Reshaping a minibinder against a UPF0102 protein

A binder at this site had to solve two chemical problems at once: covering a largely nonpolar patch where a helix meets strands, and satisfying the charged side chains and backbone groups around its rim. The target was the UPF0102 protein KHW56_06805 from Bacillota, or possibly one domain of it, and the binder was a helical protein of 65 residues.

Target sequence: MNALGRFGEDHAARWLQESGCTVLERGWRFGHGEIDLIILDGEDLAFVEVKTRSPDYLVRPAEAVGPAKRRKLIETALYYTMEHPEYSGYQPRFDVMEIVAQPADGSWSILEQTYWKGAFDVNGSL

Starting binder: SMEELRRRAAKILWNVAELRIMAKKSGSKELQRIVDDTYAPVSELLSVLKPKEREEIAREALRNQ

Structure prediction before any mutation:
């Protein structure tokens, strides 16, 4: 993961925590799957994919979570809930957070942030 | 409400999806068949219950101006 991607994930985690969510995991892995963030948002257990990019308009970030990636995220999330029965009372949810950032003052400056709660369901449908 | 029905259907499908993984790990072809037969109609139920209005609004937002 490059510096921009690391910045985006760090920002997403802080933003979600400041928004009242509990961040349970960062970079949780099982087999060949990885989930960027796992959070509690009220009664929901959300699996968050963080997409960070530069302001290159040739790439459409919302369409970057394709069917194969959605299936992999769902599979990995199922293993998480199987290993953590303490969260069985929560409603699983798949989220996408897009962050557009550019270099500024030795760090990064966020130009846009879009957060789609429930971007797809357990069938992988938008 | 329809939203509550969708929420419950999604939760049921989640639980059956976990059972599919467990059945595969068990090696039992009988359990796999039974769970697969349970999974299919619940998956279809969730698909039928997905709100077209919310889906269309989300697609428009994702296209972005």

All structures and binding changes described here were predicted by computation, not observed in experiments. Each mutant was built on, and compared with, the best design so far, called the template.

1. The first swap changed binder arginine 7 to histidine. Arg7, in the first helix, formed a salt bridge with the target's Asp44 and lay against Gln91, hydrogen bonding to its backbone. Predicted affinity for this mutant fell relative to the template, which was kept. The binder adopted a different pose, with His7 against target Leu78, Tyr79 and Met82. Shorter and mostly uncharged, histidine probably could not replace arginine's pairing with the aspartate.

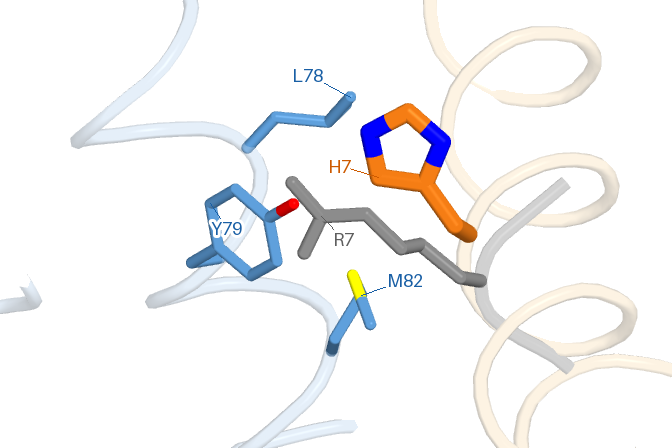
Arginine 7 (gray) to histidine (orange), with target Leu78, Tyr79 and Met82 (blue) and the old binder laid onto the new pose. Each close-up shows one of several predicted models, with close polar atoms joined by dashes; the text follows the consensus of the predictions, so the two can differ.

2. Binder isoleucine 21, which rested on Leu78, Tyr79 and Met82 of the target's helix, was changed to leucine. Modelled binding stayed about level, and the template stood. The pose was different, however, and Leu21 met target Gln91 instead, so the tie did not show that the two isomers fit the same patch equally well.

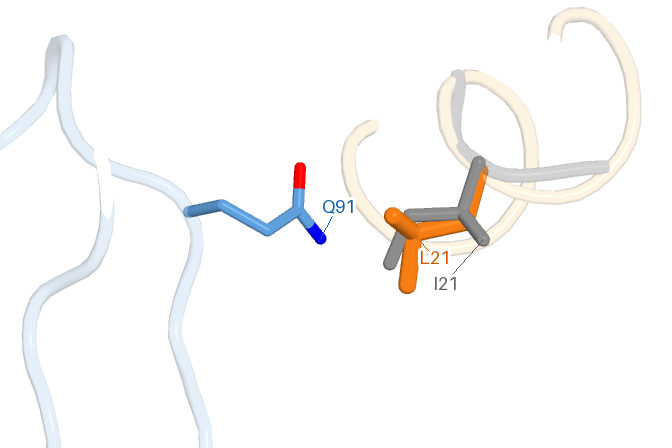
Isoleucine 21 to leucine, with target Gln91 and the old binder laid onto the new pose.

3. Consider binder glutamate 18 to serine together with leucine 46 to phenylalanine. Glu18 hydrogen bonded to target Thr81 and touched Met82, while Leu46, in the second helix, lay against target Asp121. Predicted affinity was lowered, and both swaps were dropped. In a shifted pose, Ser18 only grazed the target's helix, Phe46 still met Asp121, and binder Trp14 lost its own hydrogen bond to Thr81. Serine may have been too short, though neither swap was tested alone.

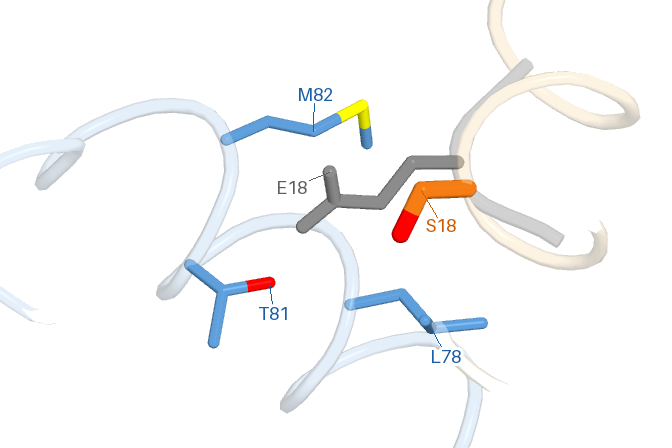
Glutamate 18 to serine, with target Leu78, Thr81 and Met82.

4. Binder alanine 9, a first-helix residue with no steady target contact, was changed to valine. The mutant was predicted to engage the target more strongly than the template did, and replaced it. Val9 also made no lasting contact, but the pose shifted. The larger side chain may have acted indirectly, through packing within the binder.

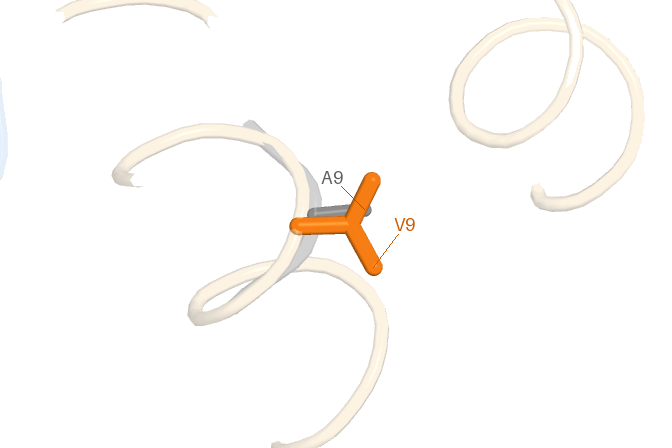
Alanine 9 to valine, with no target residue near enough to draw.

5. Binder threonine 38, in the second helix and without steady target contact, was changed to isoleucine. The modelled complex suggested that this greatly loosened binding, so the template was retained. Ile38 did not engage the target either, yet the binder took a different pose. Replacing a hydroxyl with more hydrocarbon may have disturbed the arrangement of the binder's helices.

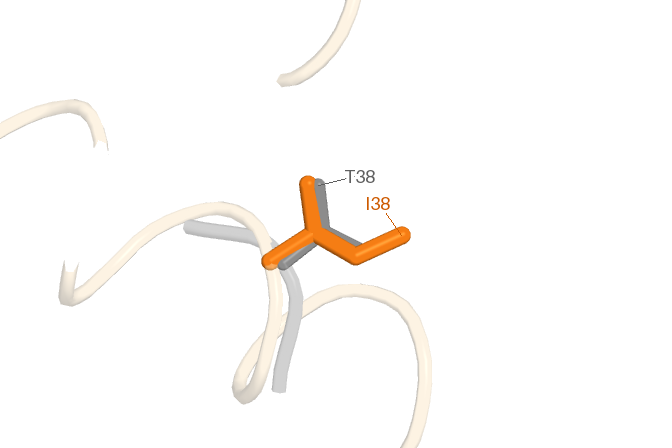
Threonine 38 to isoleucine, with the old binder laid onto the new pose and no target residue near enough to draw.

6. Binder alanine 10, which brushed target Gln91 and Val122, was changed to serine. Predicted affinity rose greatly, and this mutant became the template. Ser10 touched the same residues just as lightly, but the pose shifted: binder Leu13 now met target Asn123, and binder Lys50 hydrogen bonded to target Ser125. A small polar group may have helped seat the binder against this loop, although its own contacts did not explain the gain.

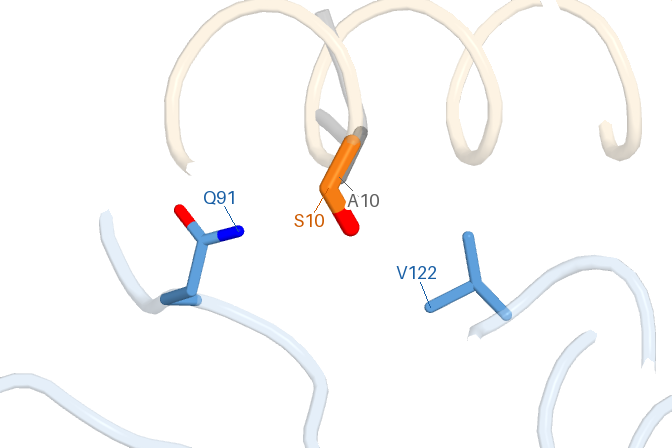
Alanine 10 to serine, with target Gln91 and Val122.

7. Binder serine 28, a loop residue with no steady hold on the target, was changed to aspartate. Computed binding stayed about level, and the swap was not adopted. Asp28 also stayed off the interface. Elsewhere, binder Arg7 gained a salt bridge to target Glu43 while the recent Leu13 and Lys50 contacts lapsed, changes that may have offset one another.

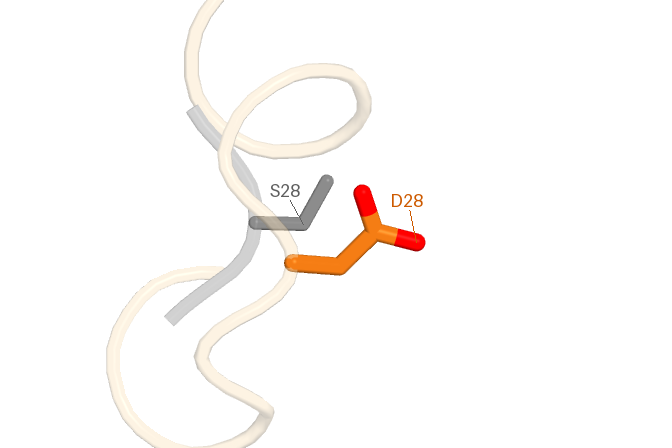
Serine 28 to aspartate, with no target residue near enough to draw.

8. Consider binder leucine 5 to proline, early in the first helix, with proline 51 to valine in the second. Neither original residue touched the target steadily. Predicted affinity was raised, and both swaps joined the template. The new residues also made no steady contact, but binder Lys11 settled against target Pro92, and binder Lys50 gained contact with target Asp121 and the Ser125 backbone. Binder Arg6 lost a salt bridge to Asp121. Removing the proline beside Lys50 may have helped position it, but the credit belonged to the pair.

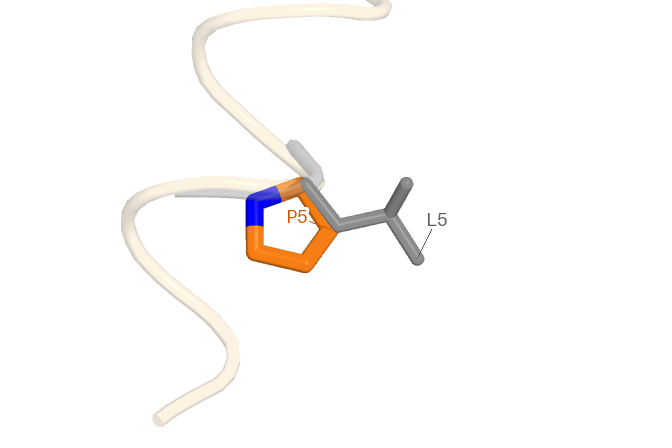
Leucine 5 to proline, with no target residue near enough to draw.

9. Binder arginine 54, which hydrogen bonded from the second helix to the backbone of target Leu126, was changed to methionine. The mutant was predicted to engage the target about as strongly as the template, which remained. Met54 lost the contact, while binder Ser10 gained a hydrogen bond to target Asp121, and binder Ser43 and Ser47 to target Asn123. The arginine's bond seemed dispensable, or was compensated.

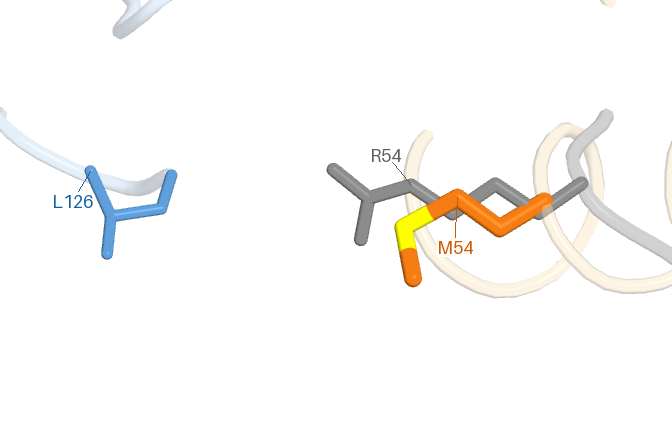
Arginine 54 to methionine, with target Leu126.

10. Binder serine 28 to aspartate, at the loop position off the interface, was tried again on the newer template. The model suggested essentially no change in binding, and serine stayed. Asp28 again made no steady contact, consistent with a position that tolerated charge without profiting from it.

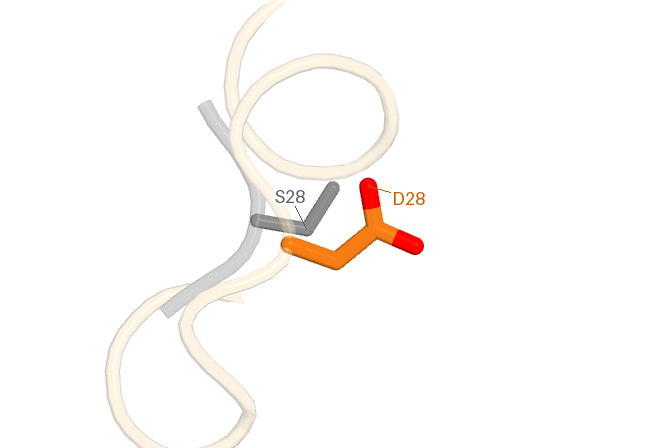
Serine 28 to aspartate, again with no target residue near enough to draw.

11. Binder tyrosine 39, which skimmed target Val122 and Asn123 from the second helix, was changed to glutamine. Predicted affinity stayed about level, leaving the template in place. Gln39 only brushed Asn123, and binder Leu13 and Lys50 lost some contacts with that target loop. The aromatic ring apparently contributed little.

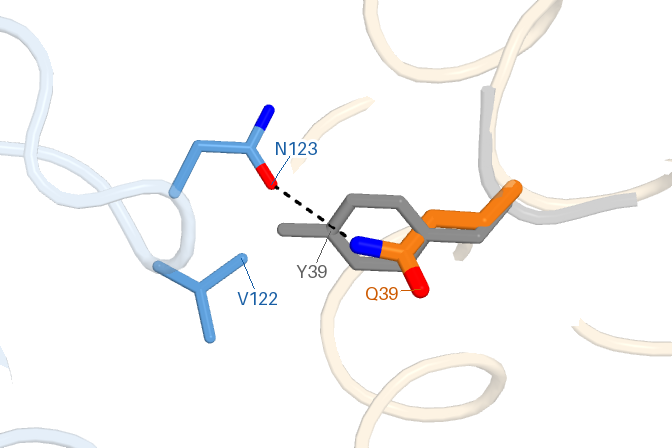
Tyrosine 39 to glutamine, with target Val122 and Asn123.

12. Binder glutamate 3, near the start of the first helix and without steady target contact, was changed to arginine. Modelled binding held roughly level, so the template was unchanged. Arg3 found no target partner, which was probably why reversing the charge mattered little.

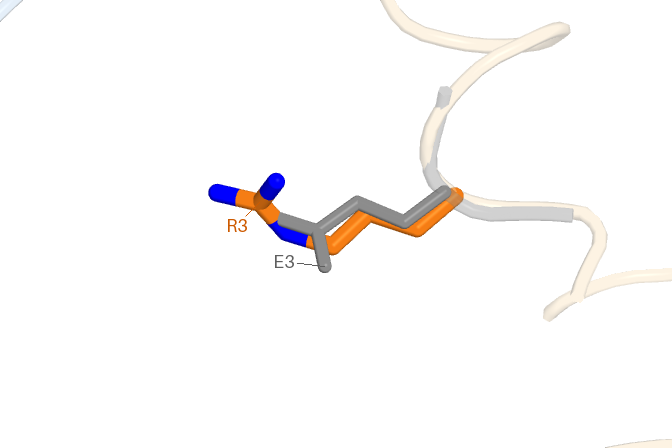
Glutamate 3 to arginine, with no target residue near enough to draw.

13. Consider binder lysine 11 to glutamate. Lys11 hydrogen bonded to the backbone of target Ser88 and Tyr90 and leaned on Pro92. Predicted affinity was lowered, and lysine was kept. Glu11 merely grazed target Gln91. Backbone carbonyls accept hydrogen bonds, so this loop likely needed a donor such as lysine's ammonium group, a role a carboxylate cannot fill.

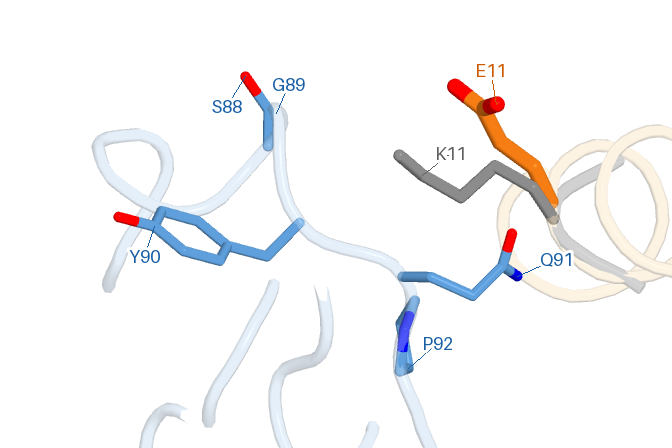
Lysine 11 to glutamate, with target Ser88 through Pro92.

14. Binder tryptophan 14 was changed to leucine. Its ring nestled among target Phe47, Ala77, Leu78, Thr81, Pro92, Phe94 and Val122, and hydrogen bonded to Thr81. The mutant was predicted to engage the target less strongly than the template, and was discarded. Leu14 no longer reached Phe47, Ala77 or Phe94 and could not form the hydrogen bond, while binder Lys11 traded its usual target partners for Gly89 and Gln91. Leucine was nonpolar but probably too small to fill the pocket.

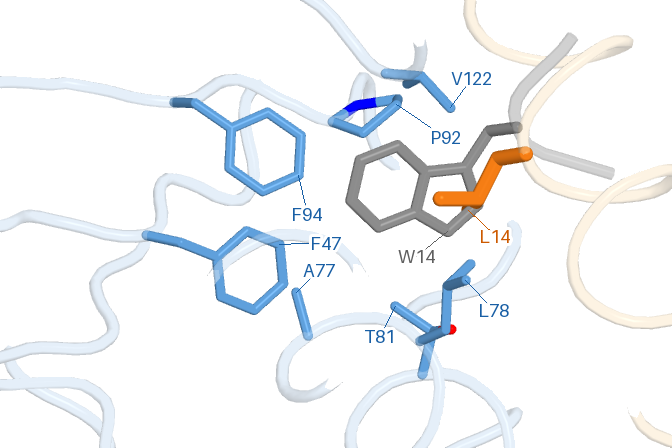
Tryptophan 14 to leucine, with target Phe47, Ala77, Leu78, Thr81, Pro92, Phe94 and Val122.

15. Binder alanine 17, which sat against target Leu78, was changed to isoleucine. The modelled complex suggested much looser binding, and alanine remained. Ile17 still met Leu78, but binder Trp14 lost target Phe47 and touched Ile74 instead, and binder Lys11 left target Pro92. The branched side chain likely crowded a close fit and displaced the tryptophan, one helical turn away.

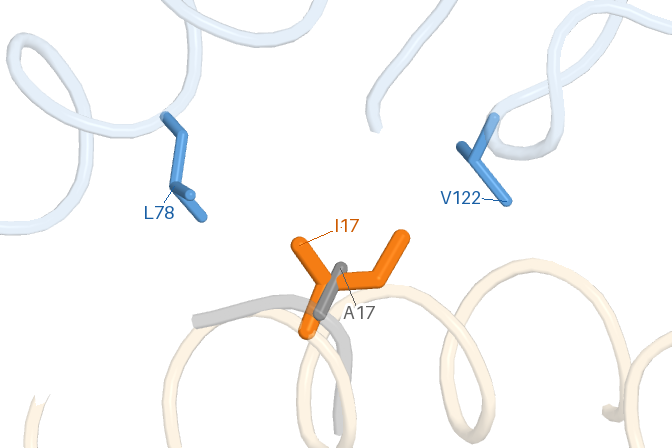
Alanine 17 to isoleucine, with target Leu78 and Val122.

16. Binder glutamate 18 was changed to aspartate, and leucine 46 to threonine. Glu18 had engaged target Thr81 and Met82, and Leu46 target Asp121. Predicted affinity fell, and neither swap was kept. Asp18 still touched Met82 but lost the Thr81 hydrogen bond. Thr46 only skimmed the target, and binder Lys50 lost its salt bridge to Asp121. As with serine, a shorter residue at position 18 apparently could not bond to Thr81, but the change at position 46 could equally have been responsible.

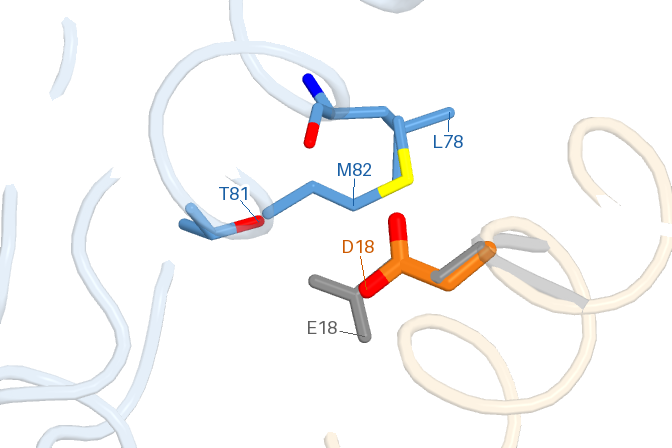
Glutamate 18 to aspartate, with target Leu78, Thr81 and Met82.

17. Binder lysine 25, which lightly touched target Tyr79 from the first helix, was changed to tyrosine. Computed binding stayed about level, and the template was retained. Tyr25 both lay against Tyr79 and hydrogen bonded to it. These contacts were perhaps too exposed to solvent to add much.

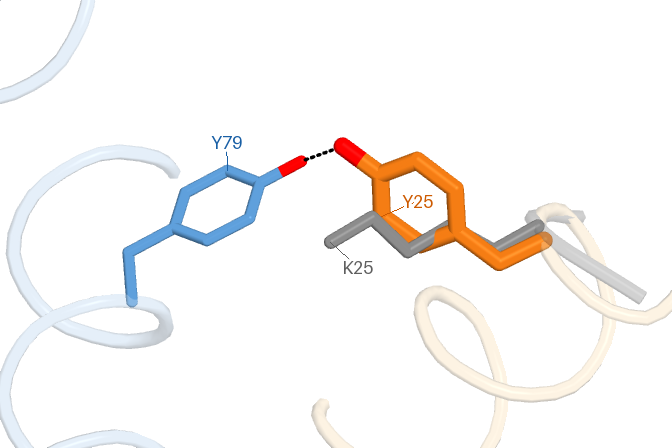
Lysine 25 to tyrosine, with target Tyr79.

The best design overall was mutant 8, carrying leucine 5 to proline, alanine 9 to valine, alanine 10 to serine and proline 51 to valine. It was predicted to bind far better than the starting design, with a confidently modelled interface.

Final binder: SMEEPRRRVSKILWNVAELRIMAKKSGSKELQRIVDDTYAPVSELLSVLKVKEREEIAREALRNQ

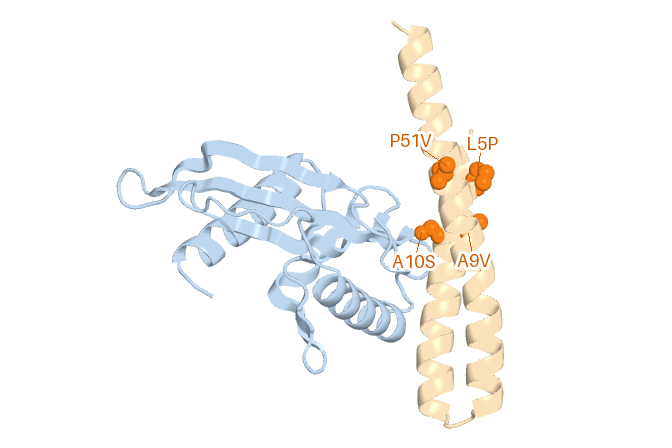
The final complex, with the target pale blue, the binder pale orange and the side chains that differ from the start as orange spheres.

For this target, the predictions favored a large aromatic residue at binder position 14, filling the pocket by target Phe47 and Phe94 and donating a hydrogen bond to Thr81. Beside it they favored a small residue at 17, against target Leu78, while nonpolar Leu13 and Ile21 extended the covered surface. At the rim they favored long, positive side chains: Arg7 for target Asp44, Lys11 for the backbone of target Ser88 and Tyr90, and Lys50 for target Asp121 and the chain's end, although Lys50 itself was never varied. Glu18 and Leu46 were best left alone, on evidence from paired swaps only.

The predicted gains came from residues with little or no direct contact: a small polar serine at 10, valine at 9, and Pro5 with Val51. The predictions argued against histidine at 7, negative charge at 11, a smaller side chain at 14, added bulk at 17 and isoleucine at 38.